Side-chain swaps in a minibinder against the ribonuclease P protein component

The target is the ribonuclease P protein component from Alphaproteobacteria.

Target sequence: MDRLRQRADFLAVANGARANSTAFVLQGLRRDDDGPIRVGFTVTKKNGTATERNRIRRRLREVVKRVDVISMRPHHDYVLVGRRDALTRDFATMLDDLRSALRRLDRPAPKVPDKARNPNGMTRPLR

Starting binder sequence: MQYFYADVDEDTAKKLYKAFKDDYKDDIIDIKEDDELPLYKVELNGETYSFLYIEDYGLAVSSDGKEDISPYFEKLLQ

Modelled complex:
């Protein structure tokens, strides 16, 4: 499991799938290569001071280090977008949150009936 | 096209994005803004521009078109 470090890869993952959790947003994107799982971490300024944001990143890195590798998929990039709750949320709870978020990213979207299409726009069902 | 500006902070990235929207307002046909990621997408003339600020990495912009508008962004950042 490697660290995601390049801006292009963060931008690509941001356009991929997402799953919300209390302490973070999990993003994921499948790659078309044989490379390792890569994980990145970001925290926006609205979630705390620089010291608090560094602590959020550290706590989320630790959660990822302890998650079962079977919960993650090969050939994937993941990003955790940290939220302020990660400063204080119980560690075992965050670990369960990550497992749940990973399952939600991998789950096929339920079938949703198509909405009527508008010539000037489209309403997309959730997948 | 991809544009990367390492020395841009979050406030400057927001100002650049706002300037882009204002300068191209007559050409824009759709805007999708996600403040949580944050990811801002603007569609104009069949091209989509994606703006992402990444803590500690700066501003990343991409488009699905072939036109290179880096002189425009560089002028805004002066």
């Amino acid at each position: 499991m490697d660290r995601l470090r390049q801006r292009a890869d963060f931008l690509a993952v941001a356009n991929g799938a997402r799953a919300n959790s209390t302490a973070f947003v999990l993003q994921g994107l499948r790659r078309d290569d044989d490379g390792p799982i890569r994980v990145g971490f970001t925290v926006t300024k609205k979630n705390g001071t620089a010291t608090e944001r560094n602590r959020i990143r550290r706590r989320l890195r630790e959660v990822v280090k302890r998650v079962d590798v079977i919960s993650m998929r090969p050939h994937h990039d993941y990003v955790l977008v940290g939220r302020r709750d990660a400063l204080t949320r119980d560690f075992a709870t965050m670990l369960d949150d990550l497992r749940s978020a990973l399952r939600r990213l991998d789950r096929p979207a339920p079938k949703v009936p198509d909405k009527a299409r508008n010539p000037n726009g489209m309403t997309r069902p959730l997948r | 096209m991809q544009y990367f500006y390492a020395d841009v902070d979050e406030d400057t990235a927001k100002k650049l994005y706002k300037a882009f929207k204002d300068d191209y307002k007559d050409d824009i046909i759709d805007i999708k803004e996600d403040d949580e990621l944050p990811l801002y997408k603007v569609e104009l003339n069949g091209e989509t521009y994606s703006f992402l600020y990444i803590e500690d990495y700066g501003l990343a912009v991409s488009s699905d078109g072939k036109e290179d508008i880096s002189p425009y962004f560089e002028k805004l950042l002066q």

All structures and binding effects described here are computed predictions, and none has been measured.

(1) The starting binder is the first template, the best design so far, on which swaps are made. L16V shortens a leucine in its first helix that has no lasting contact with the target. Predicted stability is essentially unchanged. Valine makes no steady contact either, and the position appears to tolerate the smaller side chain. The swap is not kept.

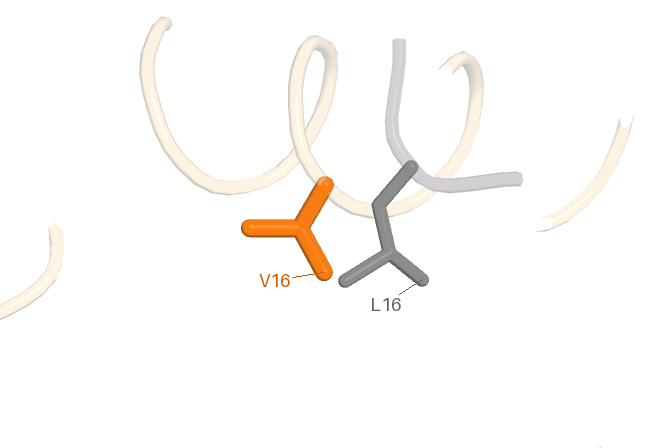
L16V, with the old side chain in gray and the new in orange; target residues, blue in these close-ups, are here too distant to be drawn. Dashes in these pictures mark polar contacts in a single prediction; a bond that most other predictions lack is treated as absent in the text.

(2) L39T replaces a leucine in the binder's third strand that rests against target Ala14 and Asn15. The design comes out behind in the prediction and is dropped. It cannot be placed on the target with confidence, so its contacts are unknown. The shorter, more polar threonine may cover this part of the target helix less well.

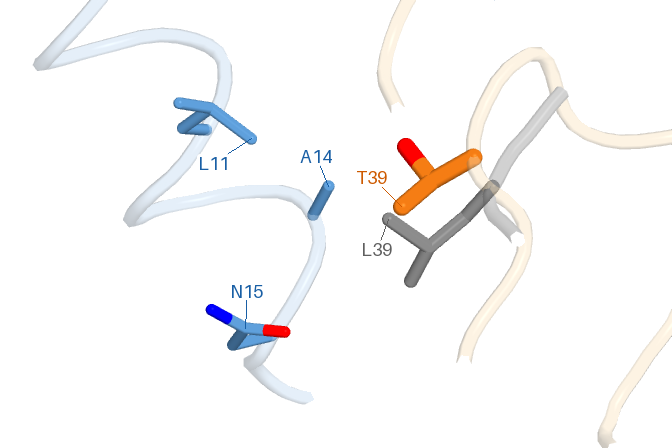
L39T beside target Leu11, Ala14 and Asn15.

(3) L39R changes the same leucine, while A60G removes the methyl group that the binder's fifth strand sets against target Leu11. The pair is predicted to destabilize the complex, and the template stands. No reliable pose emerges. Both swaps plausibly weaken nonpolar packing, and glycine may also loosen the strand, but their effects cannot be separated.

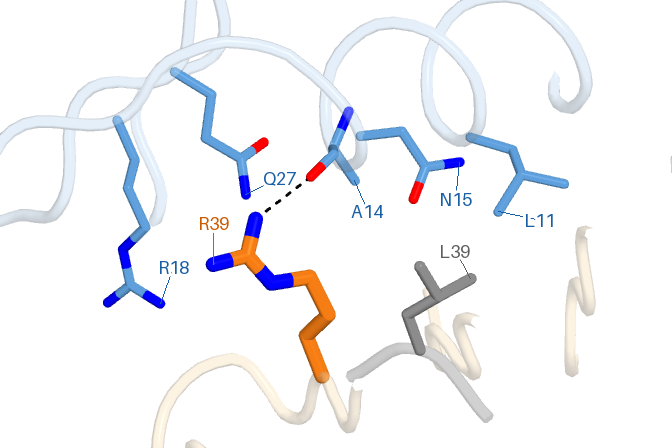
L39R with target Leu11, Ala14, Asn15, Arg18 and Gln27.

(4) A6P, S50L and A60M alter three small binder residues. Ala6 grazes target Arg7, Ser50 only just reaches target Leu11 and Asn15, and Ala60 lies against target Leu11. The combination is predicted to stabilize the complex greatly and becomes the template. Binder Pro6 remains marginal, but Leu50 now packs against target Asn15, and Met60 spans target Arg7 and Leu11. The binder also shifts, so that its Ile54 leaves target Arg7 and meets Thr42. The larger nonpolar side chains probably fill space along the target helix, although no single swap can be credited.

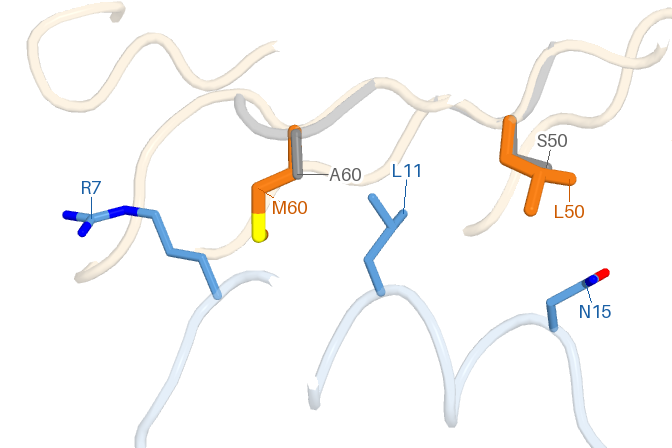
A60M and S50L with target Arg7, Leu11 and Asn15, the old binder superimposed on the new pose.

(5) V8I changes a binder loop residue with no steady target contact, and S62D replaces a fifth-strand serine lying against target Leu11. This design falls behind the template in the prediction and is set aside. The aspartate still meets Leu11, but the binder moves and its Lys41 loses a hydrogen bond to target Asn15. A carboxylate is costly to strip of water beside a leucine, which may explain the result, though V8I could contribute.

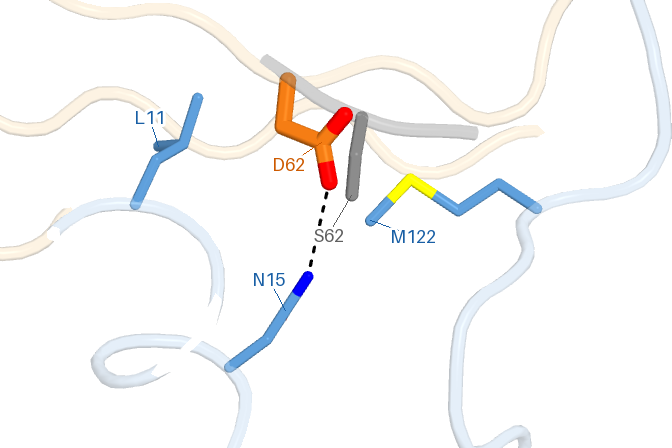
S62D with target Leu11, Asn15 and Met122.

(6) Y40D replaces a third-strand tyrosine that has no lasting hold on the target, and D56L a loop aspartate that brushes target Arg7. Together they are predicted to destabilize the complex severely, and neither is kept. The pose changes, yet each new residue touches the target as little as its predecessor, so contacts do not explain the loss. Aspartate is a poor strand former and may unsettle the binder's own sheet.

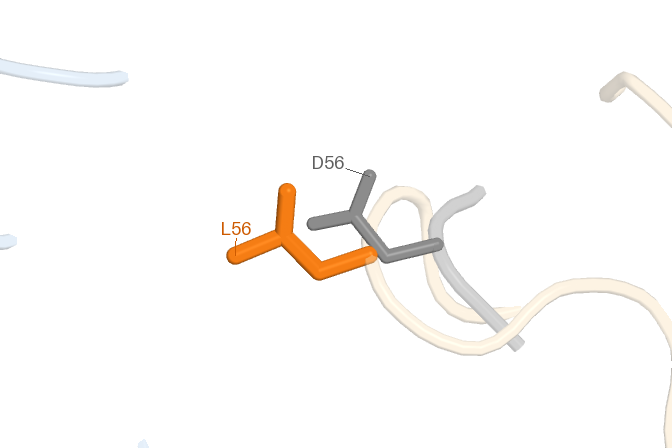
D56L, with no target residue near enough to be drawn.

(7) V8A and K14L alter binder residues without steady target contacts, while I54Q replaces a fourth-strand isoleucine seated on target Phe10 and Thr42. The design comes out far behind in the prediction and is discarded. Glutamine keeps both partners, but the binder shifts and its Leu37 trades target Gln27 for Val81. A polar amide probably suits the phenylalanine ring less well than isoleucine does, although the other swaps may also affect the fold.

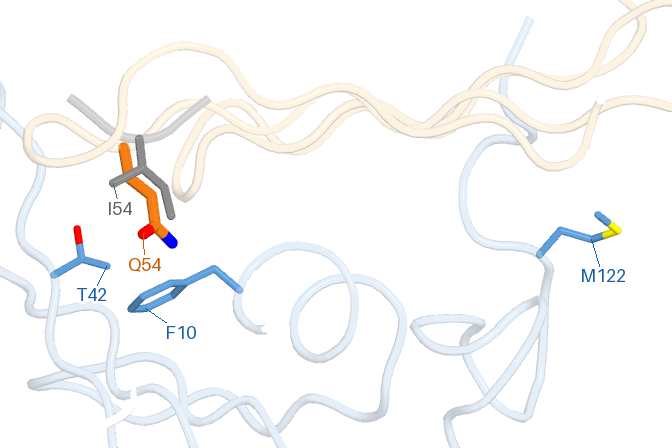
I54Q with target Phe10, Thr42 and Met122.

(8) L16V returns at the noncontacting helix position, now with D56G, which removes the binder side chain that grazes target Arg7. The pair is predicted to stabilize the complex, and both swaps enter the template. The pose adjusts, though valine still makes no steady contact and glycine only skims Arg7. Glycine may let the loop turn more easily between binder Glu55 and Tyr57, which both engage the target. The neutral result of design 1 points toward D56G, but it comes from a different template.

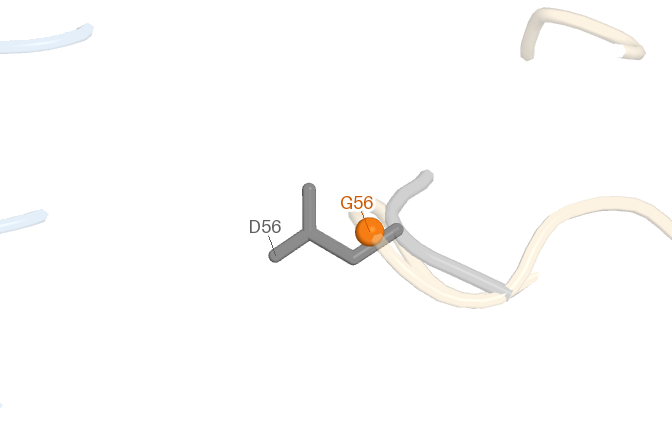
D56G, with no target residue within drawing distance.

(9) F4Y adds a hydroxyl to the binder's first-strand phenylalanine, which nestles against target Arg7, Ala8 and Leu11. The prediction puts this design behind, so phenylalanine stays. Tyrosine retains Arg7 but loses Ala8 and Leu11. The hydroxyl's bulk and need for a polar partner probably keep the ring from settling on this nonpolar patch.

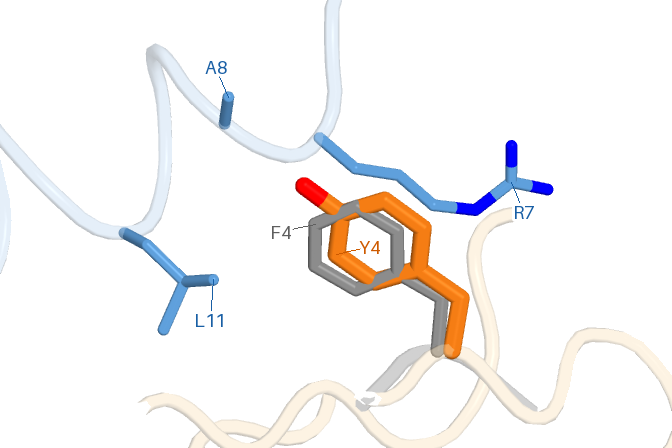
F4Y with target Arg7, Ala8 and Leu11.

(10) F4L removes the same ring, E10K reverses the charge of a binder glutamate that lightly touches target Lys45, and L50R replaces the leucine lying on target Asn15. A large destabilization is predicted, and the template is retained. No dependable pose is available to show contacts. Added positive charge is probably unwelcome on a surface so rich in arginine and lysine, and lost nonpolar packing may compound the cost.

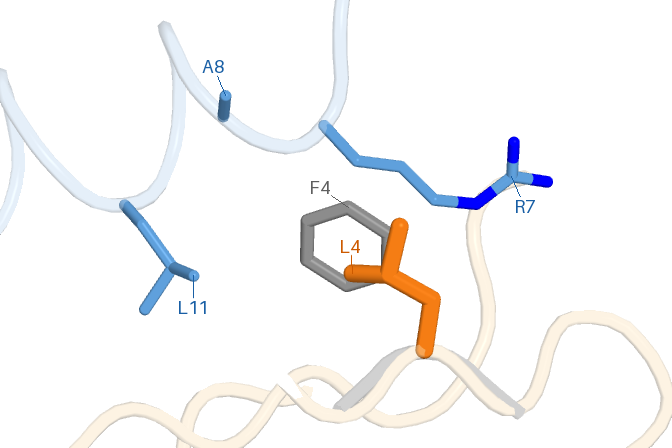
F4L with target Arg7, Ala8 and Leu11, the variant superimposed on the template's pose.

(11) F4I again replaces the ring on target Arg7, Ala8 and Leu11, while E36D shortens a binder loop glutamate paired with target Arg18. The design comes out far behind in the prediction and is not kept. Isoleucine merely grazes Arg7 and Leu11, whereas the aspartate forms salt bridges with target Lys46 and Arg83. Binder Gln2 and Leu37 gain contacts with target Leu11 and Val81, respectively, and binder Lys41 loses its hydrogen bond to target Asn15. Losing the ring's packing plausibly outweighs the gains, though neither swap is tested alone.

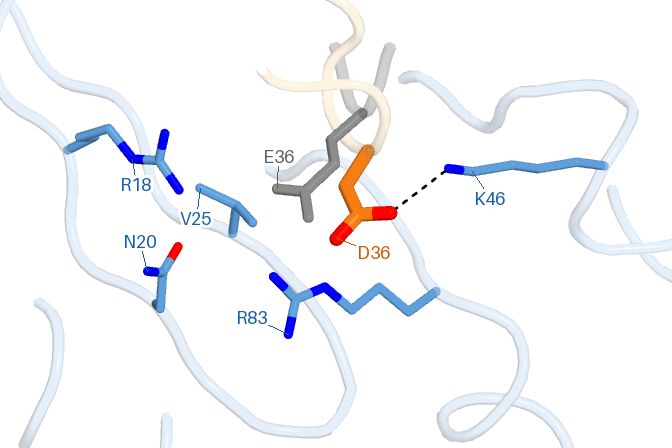
E36D with target Arg18, Asn20, Val25, Lys46 and Arg83.

(12) E36Q neutralizes the binder's partner for target Arg18, L52Q replaces a leucine on target Phe10 and Leu11, and M60Y replaces the methionine on target Arg7 and Leu11. These swaps are predicted to destabilize the complex strongly and are dropped. The binder's placement becomes uncertain. A missing salt bridge, a polar group in the nonpolar center and a rigid ring in place of a flexible chain could each contribute.

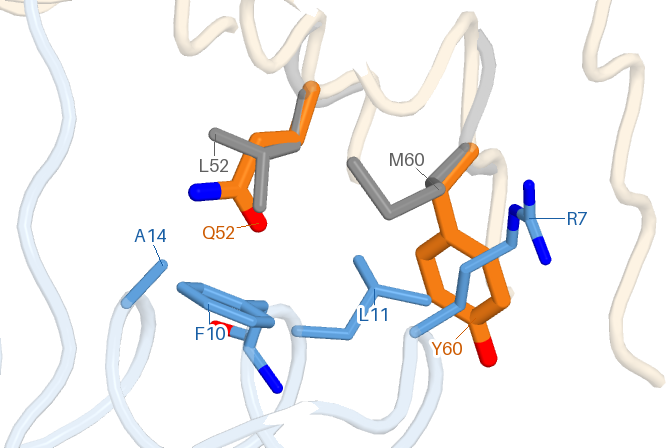
L52Q and M60Y with target Arg7, Phe10, Leu11 and Ala14, the variant overlaid on the template's pose.

(13) L50M changes the leucine on target Asn15, and E55Y removes a glutamate salt-bridged to target Arg53. With them, Y57W enlarges a tyrosine that lies against target Arg5, Arg7 and Phe10, hydrogen bonds to the Arg5 backbone and bonds to Arg7 through its own backbone. The design ends far behind in the prediction, leaving the template unchanged. No trustworthy pose results. Tryptophan lacks the tyrosine hydroxyl and position 55 loses its charge, so disrupted polar pairing is a reasonable but unproven explanation.

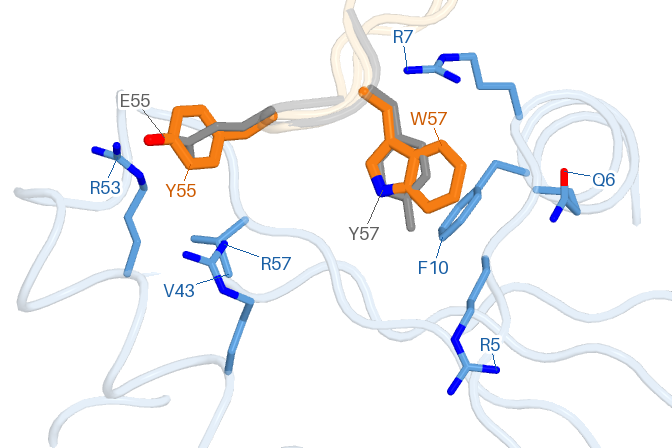
Y57W and E55Y overlaid on the template's pose, with target residues including Arg5, Arg7, Phe10, Arg53 and Arg57.

(14) K15R exchanges one basic residue for another at a binder helix position without steady target contact. The design is about level with the template in the prediction and is not adopted. Arginine finds no lasting partner either, consistent with a conservative change outside the interface.

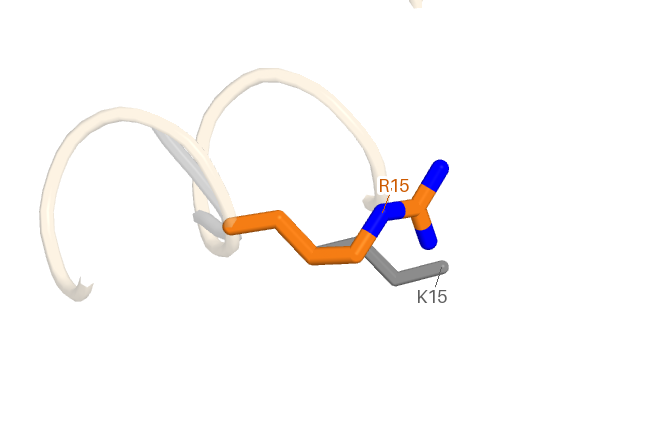
K15R, the old binder superimposed on the new pose, with no target residue close enough to be drawn.

(15) D30S changes a second-strand aspartate that does not engage the target, and L37V shortens a loop leucine touching target Arg18, Val25 and Gln27. The design comes out ahead in the prediction and becomes the template. Serine makes no steady contact and valine keeps only Gln27, so the contacts offer no clear explanation. A compact side chain may fit the loop better, or the benefit may lie with D30S.

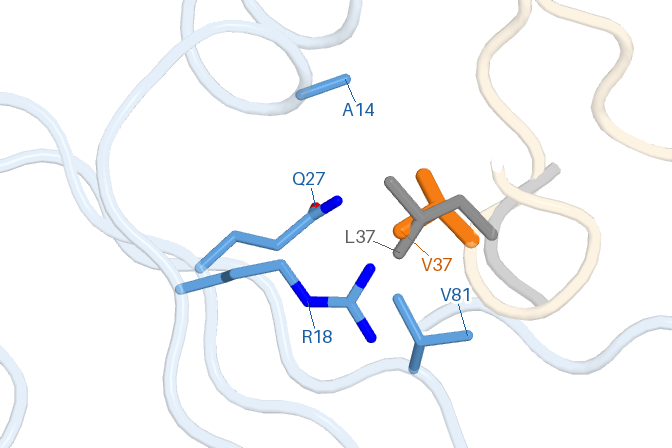
L37V with target Ala14, Arg18, Gln27 and Val81, the old binder superimposed on the new pose.

(16) D35Y, N45I and G46A all fall in binder loops. Asp35 hydrogen bonds through its backbone to target Lys46, Asn45 touches target Met122 and bonds to the backbone of target Arg124, and Gly46 has no steady partner. The set is predicted to destabilize the complex greatly and is discarded. Binder Tyr35 preserves the backbone bond, but Ile45 loses the asparagine's contacts and Ala46 adds none. Release of the target's C-terminal loop is a likely cost, perhaps alongside strain in a turn suited to asparagine and glycine.

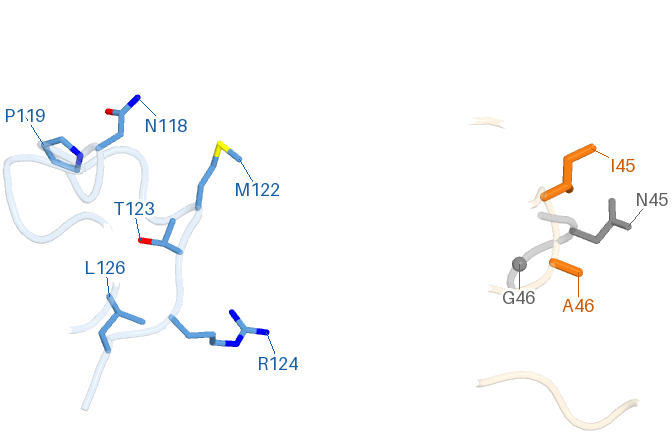
N45I and G46A with target residues including Met122, Thr123, Arg124 and Leu126.

(17) P38A replaces a third-strand proline in glancing contact with target Thr44. The swap is predicted to stabilize the complex and is kept. Alanine touches Thr44 just as lightly, but contacts change elsewhere. Binder Glu10 gains a hydrogen bond to the backbone of target Lys45, binder Glu36 settles against target Arg83, and binder Val37 moves from target Gln27 to Val25. The backbone bond from binder Asp35 to target Lys46 is lost. Removing the proline's constraint probably lets the adjoining loop settle more favorably.

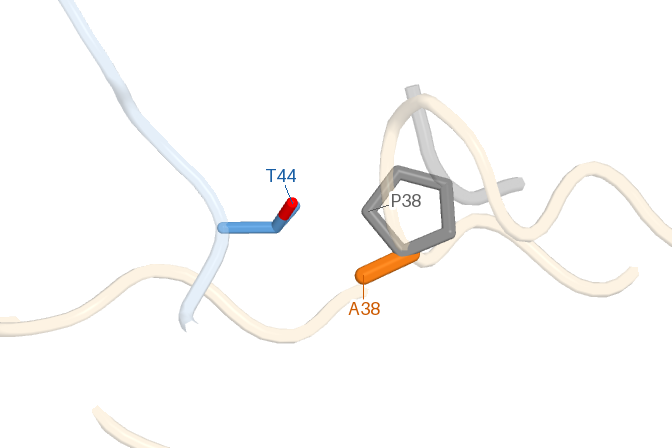
P38A beside target Thr44.

Design 17 is the best overall and comes out far ahead of the starting binder in the prediction, with a confidently modelled interface. It carries A6P, L16V, D30S, L37V, P38A, S50L, D56G and A60M.

Final binder sequence: MQYFYPDVDEDTAKKVYKAFKDDYKDDIISIKEDDEVALYKVELNGETYLFLYIEGYGLMVSSDGKEDISPYFEKLLQ

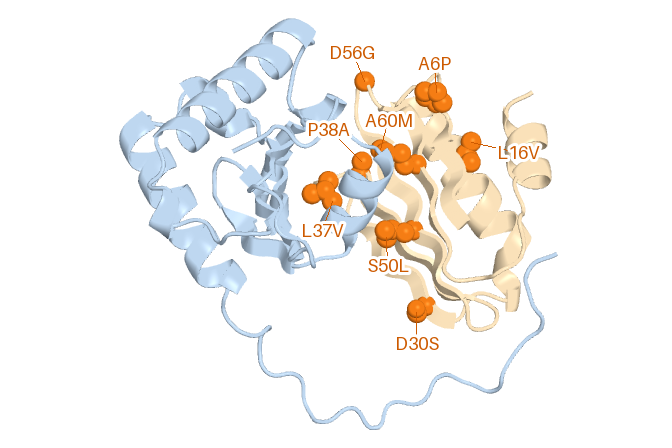
The whole final complex, with the target in pale blue, the binder in pale orange and side chains that differ from the start as orange spheres.

Against this target, the predictions favor a nonpolar sheet face covering the helix that bears Arg7, Ala8, Phe10, Leu11, Ala14 and Asn15. The binder supplies it through Phe4, Leu39, Leu50, Leu52, Ile54 and Met60. Single swaps support phenylalanine over tyrosine at position 4 and leucine over threonine at position 39, while the case for sizeable aliphatic side chains at the others rests on combined swaps. Binder Tyr57 borders this face, offering both a ring and a hydrogen bond to the backbone of target Arg5.

Around that center, the favored design meets basic target residues with acidic ones. Binder Glu10 and Asp11 engage target Lys45, Asp34 pairs with target Arg18, Glu36 with target Lys46 and Arg83, and Glu55 with target Arg53 and Arg57. At the target's C-terminal loop, binder Asn45 touches Arg124, and binder Phe20, Tyr24, Tyr49 and Ile69 gather around Leu126. Small residues at the binder's edges also appear useful: alanine in place of proline at position 38 and, less certainly, glycine at 56 and valine at 37.

The predictions disfavor designs that put polar or charged groups on the nonpolar face, remove the ring of binder Phe4, or give up the polar contacts of binder Asn45, Glu55 and Tyr57, although most of these changes appear only in combination. New salt bridges at the rim do not appear to make up for lost packing on the target helix.